Q: A lysine on one of the target's loops sits ringed by acidic side chains from a nanobody. The target is a DUF5655 domain-containing protein from Methanomethylophilus alvi: DDAEEQLPQGHLSDKSDERFFTVRPKFLSLYNNLVDEILKLNSDITVTAKKVYIKFMLGKKYLFTIDCNNSEIIVYLCAKPGQIEDPKKILKDVSATGHHGLGDLRFNLNDSEQIPLICEFVNQVINL

The starting nanobody binder is: DVQLVESGGGLVQPGGSLRLSCAASGFTFSSANMGWFRQAPGKEREFIGAIDADDGETFYAVSVKGRFTISRDNSKNTLYLQMNSLRPEDTAVYYCAAKVRDYLTGGDYDYWGQGTLVTVSS

This is the structural model for those sequences.
Amino acid sequence: DDAEEQLPQGHLSDKSDERFFTVRPKFLSLYNNLVDEILKLNSDITVTAKKVYIKFMLGKKYLFTIDCNNSEIIVYLCAKPGQIEDPKKILKDVSATGHHGLGDLRFNLNDSEQIPLICEFVNQVINL
Amino acid sequence: DVQLVESGGGLVQPGGSLRLSCAASGFTFSSANMGWFRQAPGKEREFIGAIDADDGETFYAVSVKGRFTISRDNSKNTLYLQMNSLRPEDTAVYYCAAKVRDYLTGGDYDYWGQGTLVTVSS
């Protein structure tokens, strides 16, 4: 969290989802790698940059949303606790804390080696 | 300077309703993503719900979904929280908050109101 850091307001890039990483450029490559792998799952997946989160959908179905803090990319999977096979209990139930965008199951992404596991979880959301 | 001023709190019986207002000034209200939070005595602040600036989509915590409705009136620079079917556990100070930055903040809000007290008691 850089709550004390003075961040420019209204000076973000006009580019869609890349503009969200202007203040945290270290995560842009990781995000782009994630998007590349997600789109391989199903070419009809759409990516929409909202003002304070990024949403991934298949048709009208929310798959997950993206936020980011100073430590990690935050992936909110759009499934309820218990709907996703997660034997190592990687996903955190955040339904009680809420946030902008949909998604009750949180995955913290800070390493590209985690992307195959995220993709496996997203495949499960697609099939719900 | 930025101000968020909540009003409409008070004492209400279980099952009752209240409508909270949050009057905003000092920033472009129509461009801001707005949220409602509450804090019961001795507890951490809890997210209630939020409304997107660009299309008005709303999001709610599971504890209030179906009972609370967030809306906004950009012509009056005012955010609203309609609370129905109130329960004693809804007793808290209610805060509105604004995100004016248009990048990912990890849940941080830029500005906060002073709060309005809602007491649900028979």

How do they meet?

A: That lysine, Lys50, forms salt bridges with the binder's CDR2 loop, while CDR3 lies against target Phe20, Val52 and Cys68. All structures and binding effects here are computed from a model's assessment of the interface, not measured. Numbering is sequential along each chain, not by an antibody scheme.

Q: With this binder as the reference, what does S31T+Y103K do?

A: The modelled interface improves, making this the reference. In CDR1, Thr31 packs against target Lys51, which serine only grazed. In CDR3, Lys103 gives up tyrosine's packing against target Phe20 and Val23. The pose also shifts, so neither substitution can take the credit alone.

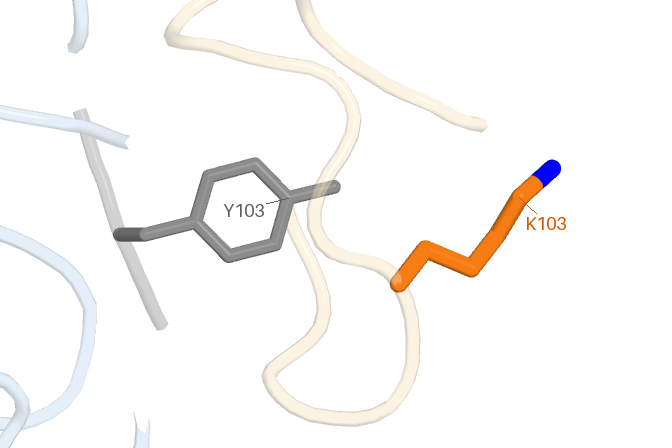
Y103K, with the old binder overlaid on the new pose, shows the old side chain gray and the new orange, with no target residue (blue elsewhere) near enough to draw. Throughout, dashed lines are the polar contacts of just the one model drawn; the text follows the consensus of the predictions, so the two can differ.

Q: What about R101G+L104G in CDR3?

A: It comes out behind in the prediction. Gly101 loses arginine's salt bridge to target Asp14, and Gly104 loses leucine's packing against target Arg19, Phe20, Val23 and Arg24. Lost hydrophobic contact and a floppier loop are plausible causes.

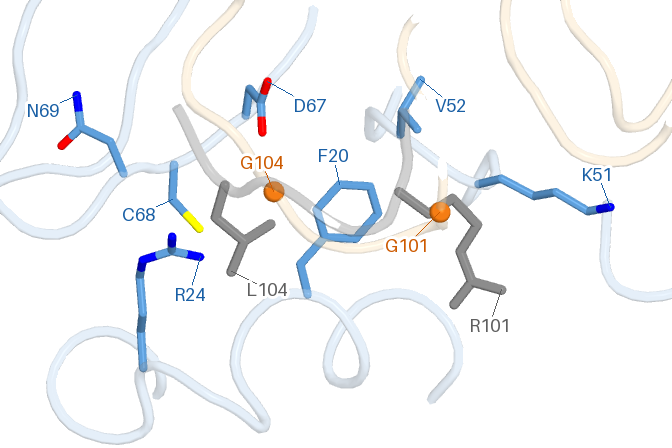
R101G+L104G is shown with target Phe20, Arg24 and Val52.

Q: And D54Y+D108G?

A: This is far less likely to bind, by the model, which finds no reliable placement. Binder Asp54 lay against target Lys50 and Lys51, whereas Asp108 made little contact. A bulky, neutral ring may suit those lysines poorly.

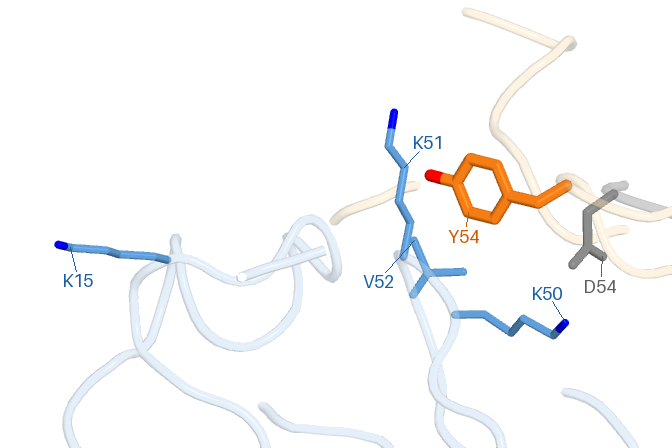
D54Y appears beside target Lys50, Lys51 and Val52.

Q: How does D52Q+F59Y fare in CDR2?

A: It is predicted to impair binding severely, leaving the pose uncertain. Binder Asp52 paired with target Lys50 and hydrogen-bonded to Tyr53; glutamine cannot supply that charge. Tyr59 also adds a hydroxyl where phenylalanine met target Tyr62 and Leu102.

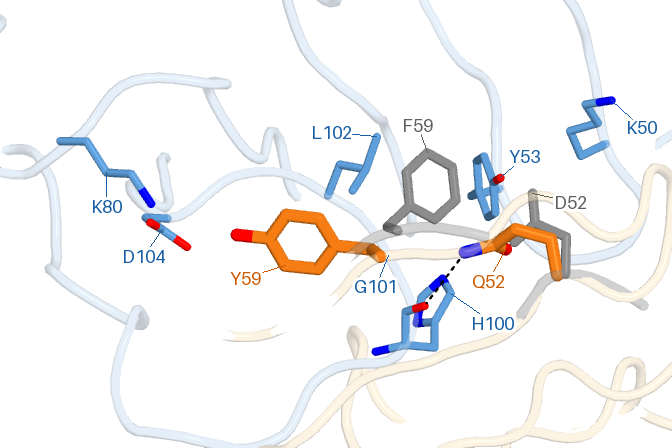
D52Q+F59Y is drawn with target Lys50, Tyr53 and Leu102.

Q: What happens with G106N+G107L?

A: The modelled interface deteriorates sharply, with no dependable pose. These CDR3 glycines made backbone hydrogen bonds to target Asp67, Cys68, Tyr76 and His99. Side chains probably obstruct so close an approach.

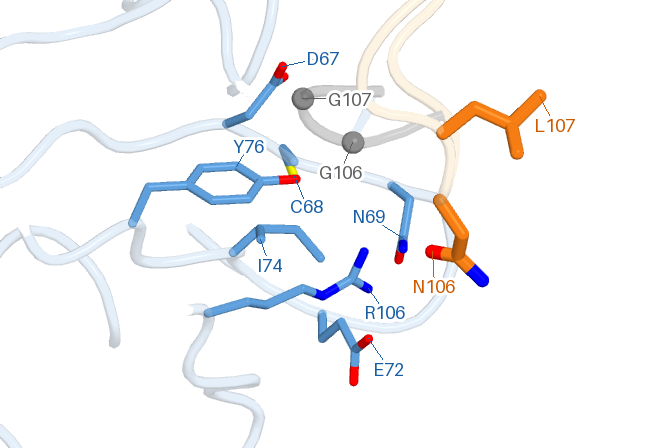
G106N+G107L is overlaid on the earlier pose near target Asp67, Cys68 and Tyr76.

Q: And the trial of R101D+D108Q?

A: It is predicted to boost binding and becomes the reference. Binder Arg101 paired with target Asp14 but sat close to the like-charged Arg19; aspartate drops both interactions. Gln108 gains a backbone hydrogen bond to target His100. That bond, the relieved repulsion, or both may help.

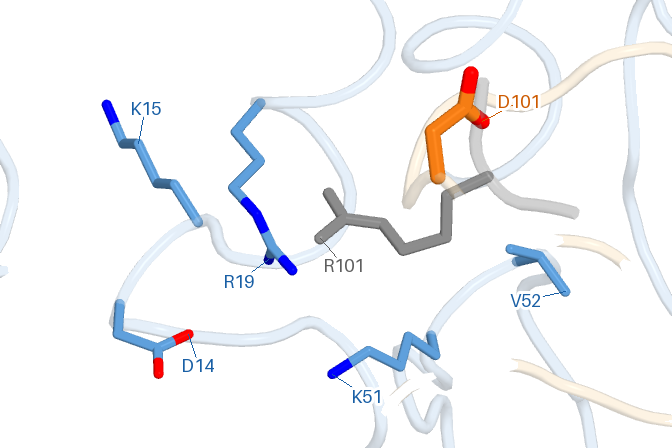
R101D is shown with target Asp14, Arg19 and Val52.

Q: What follows from D52G+D54S?

A: It falls far behind in the prediction. Both binder aspartates formed salt bridges with target Lys50. Their replacements merely brush target Pro25 and Lys26 in a different pose, suggesting that the acids help position the binder.

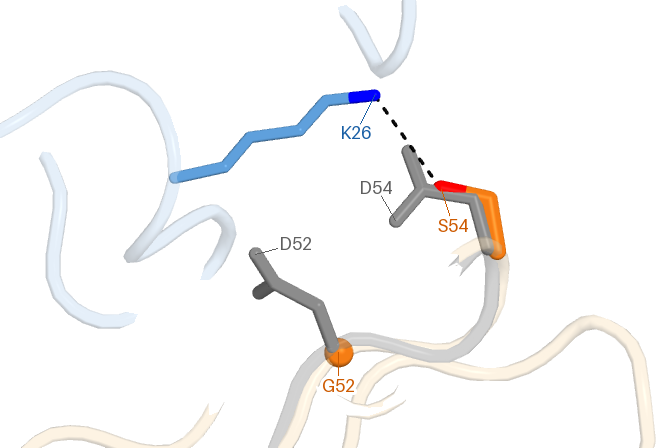
D52G+D54S appears near target Lys26, with the old binder overlaid on the new pose.

Q: How about N33D+L104D?

A: Predicted binding diminishes greatly, and no clear pose emerges. Asn33 in CDR1 hardly reached the target, but Leu104 nestled against target Phe20, Val52 and Cys68. Burying a charge in that nonpolar patch is probably costly.

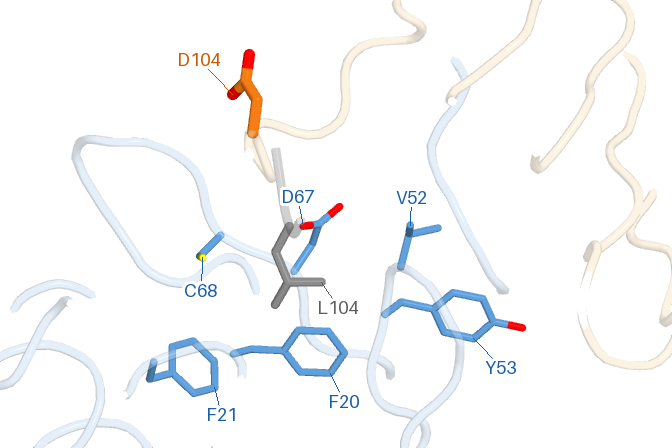
L104D is overlaid on the earlier pose among target Phe20, Val52 and Cys68.

Q: What does D55W+K99W do?

A: By the model, it is much less likely to bind and cannot be placed reliably. Binder Asp55 paired with target Lys50, while binder Lys99 rested against target Val52 and His100. The tryptophans remove that charge pairing and may crowd the interface.

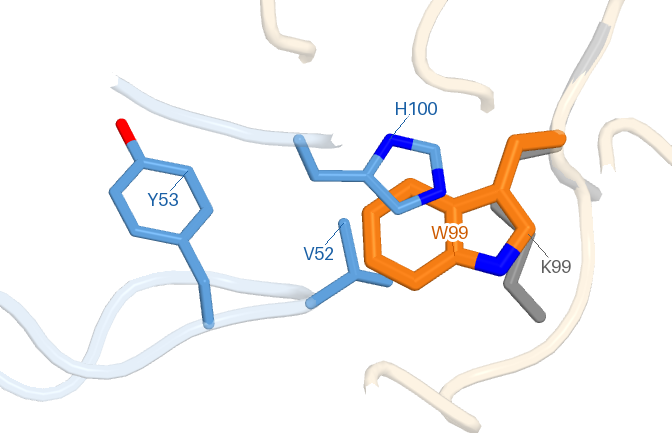
K99W is overlaid on the earlier pose beside target Val52, Tyr53 and His100.

Q: And D52K+F59Y?

A: The modelled interface deteriorates badly, without a settled pose. Binder Lys52 puts a positive charge where aspartate paired with target Lys50, probably causing repulsion. Binder Phe59 lay against target Tyr53, Gly101 and Leu102; since F59Y also accompanied D52Q, it may share the blame.

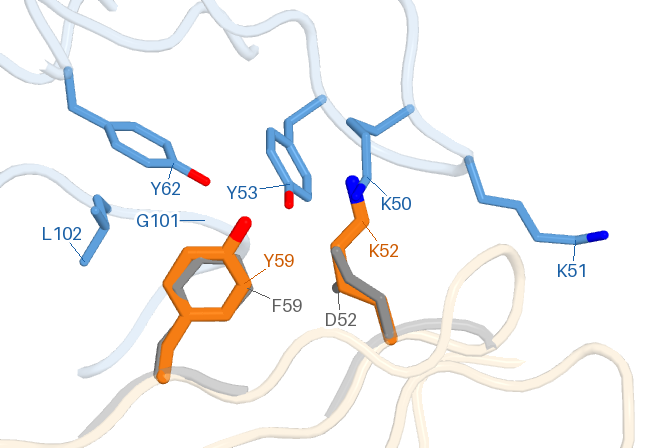
D52K+F59Y is overlaid on the earlier pose with target Lys50, Tyr53 and Leu102.

Q: Where does D101G+K103L land?

A: It comes out ahead in the prediction and is the new reference. Binder Lys103 had no consistent partner, whereas leucine packs against target Val23, a natural hydrophobic match. Binder position 101 still makes little contact, but neighbouring Val100 gains a backbone hydrogen bond to target Lys51, perhaps through glycine's flexibility. Either substitution could be responsible.

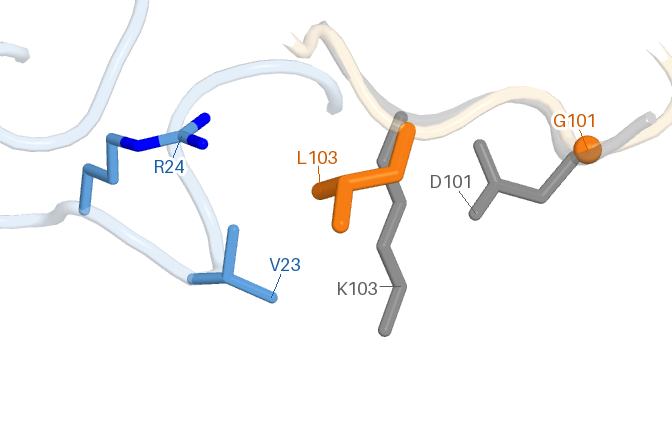
D101G+K103L is drawn with target Val23 and Arg24.

Q: What about D102F+G106L?

A: It is predicted to diminish binding steeply, and its placement is doubtful. Phe102 removes the acid that paired with target Arg19. Leu106 adds bulk where glycine's backbone bonded to target Asp67 and Cys68. Both could unseat CDR3.

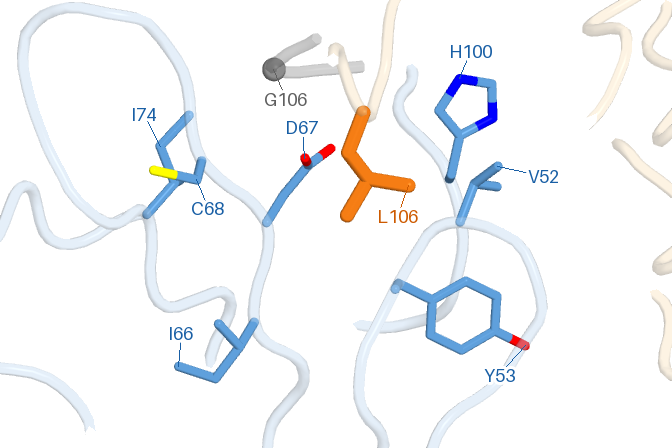
G106L is overlaid on the earlier pose near target Asp67, Cys68 and Ile74.

Q: How does L104R+G106Y compare?

A: It lands far behind in the prediction, with no trustworthy pose. Arginine brings charge to leucine's nonpolar seat on target Phe20 and Val52, while tyrosine may block the binder backbone from reaching target Asp67 and Cys68.

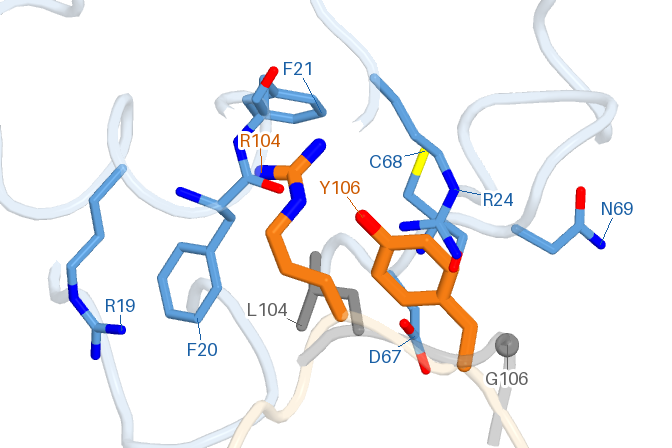
L104R+G106Y is overlaid on the earlier pose with target Phe20, Arg24 and Cys68.

Q: And D102V+Y109T?

A: Predicted binding is heavily impaired, and the pose is unresolved. Valine cannot keep binder Asp102's salt bridge to target Arg19, and threonine probably cannot replace binder Tyr109's ring against target His100.

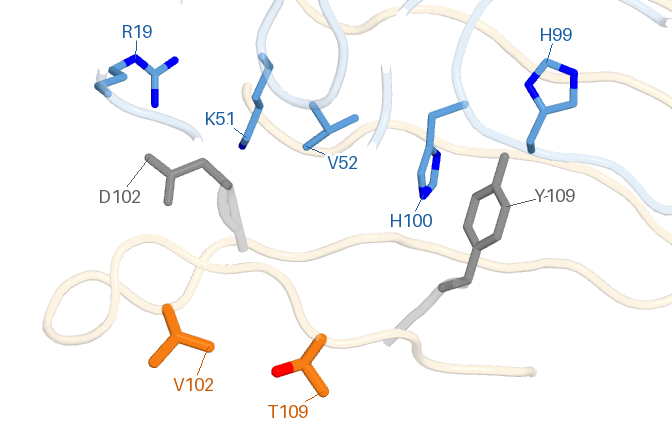
D102V+Y109T is overlaid on the earlier pose beside target Arg19, Lys51 and His100.

Q: What comes of L104Y+Y109L?

A: The model makes it far less likely to bind, with no convincing pose. Binder Leu104 fitted among target Phe20, Val52, Asp67 and Cys68, where tyrosine may be too large. Leu109 removes the ring that met target His100. Shape seems to matter alongside hydrophobicity.

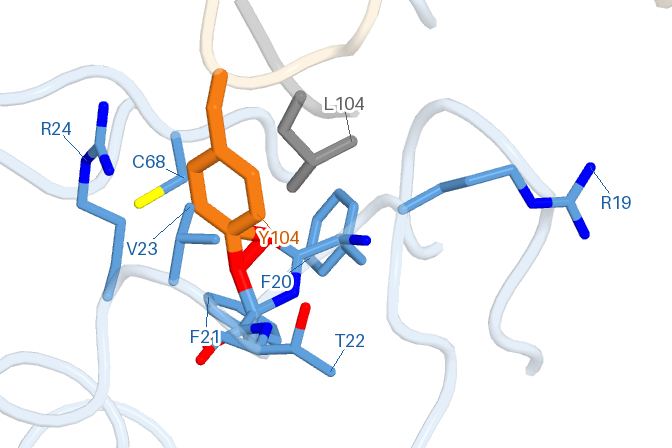
L104Y is shown with target Phe20, Arg24 and Cys68.

Q: Which design leads overall?

A: The one carrying S31T+R101G+Y103L+D108Q comes out far ahead of the start, with a confidently predicted interface: DVQLVESGGGLVQPGGSLRLSCAASGFTFSTANMGWFRQAPGKEREFIGAIDADDGETFYAVSVKGRFTISRDNSKNTLYLQMNSLRPEDTAVYYCAAKVGDLLTGGQYDYWGQGTLVTVSS

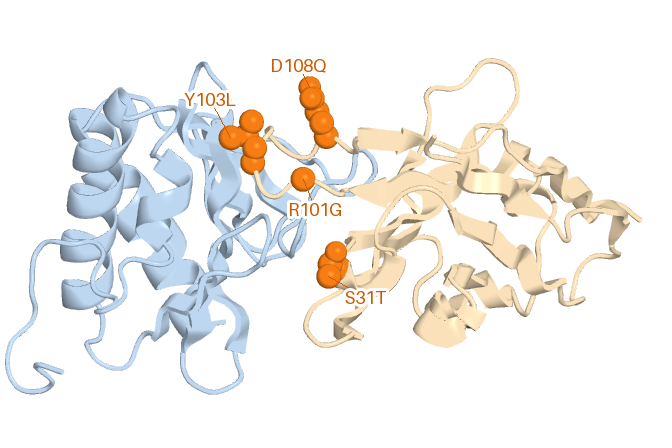
The whole final complex shows the target pale blue, the binder pale orange and side chains that differ from the start as orange spheres.

Q: So what does this target want from a binder?

A: Substitutions come in pairs here, so individual preferences are inferences. In CDR2, the predictions favor acids at 52, 54 and 55 around target Lys50, alongside the binder's untested Glu57, and Phe59 against target Leu102. In CDR3, they favor Asp102 facing target Arg19, Leu103 on target Val23, and Leu104 against target Phe20 and Val52. They also favor glycines at 106 and 107, bringing the backbone up to target Asp67 and Cys68, and binder Lys99, Gln108 and Tyr109 around target His100.

They disfavor neutralizing or reversing the acidic cluster, making Leu104 charged, tiny or aromatic, adding bulk at 106 and 107, and removing the ring at 109.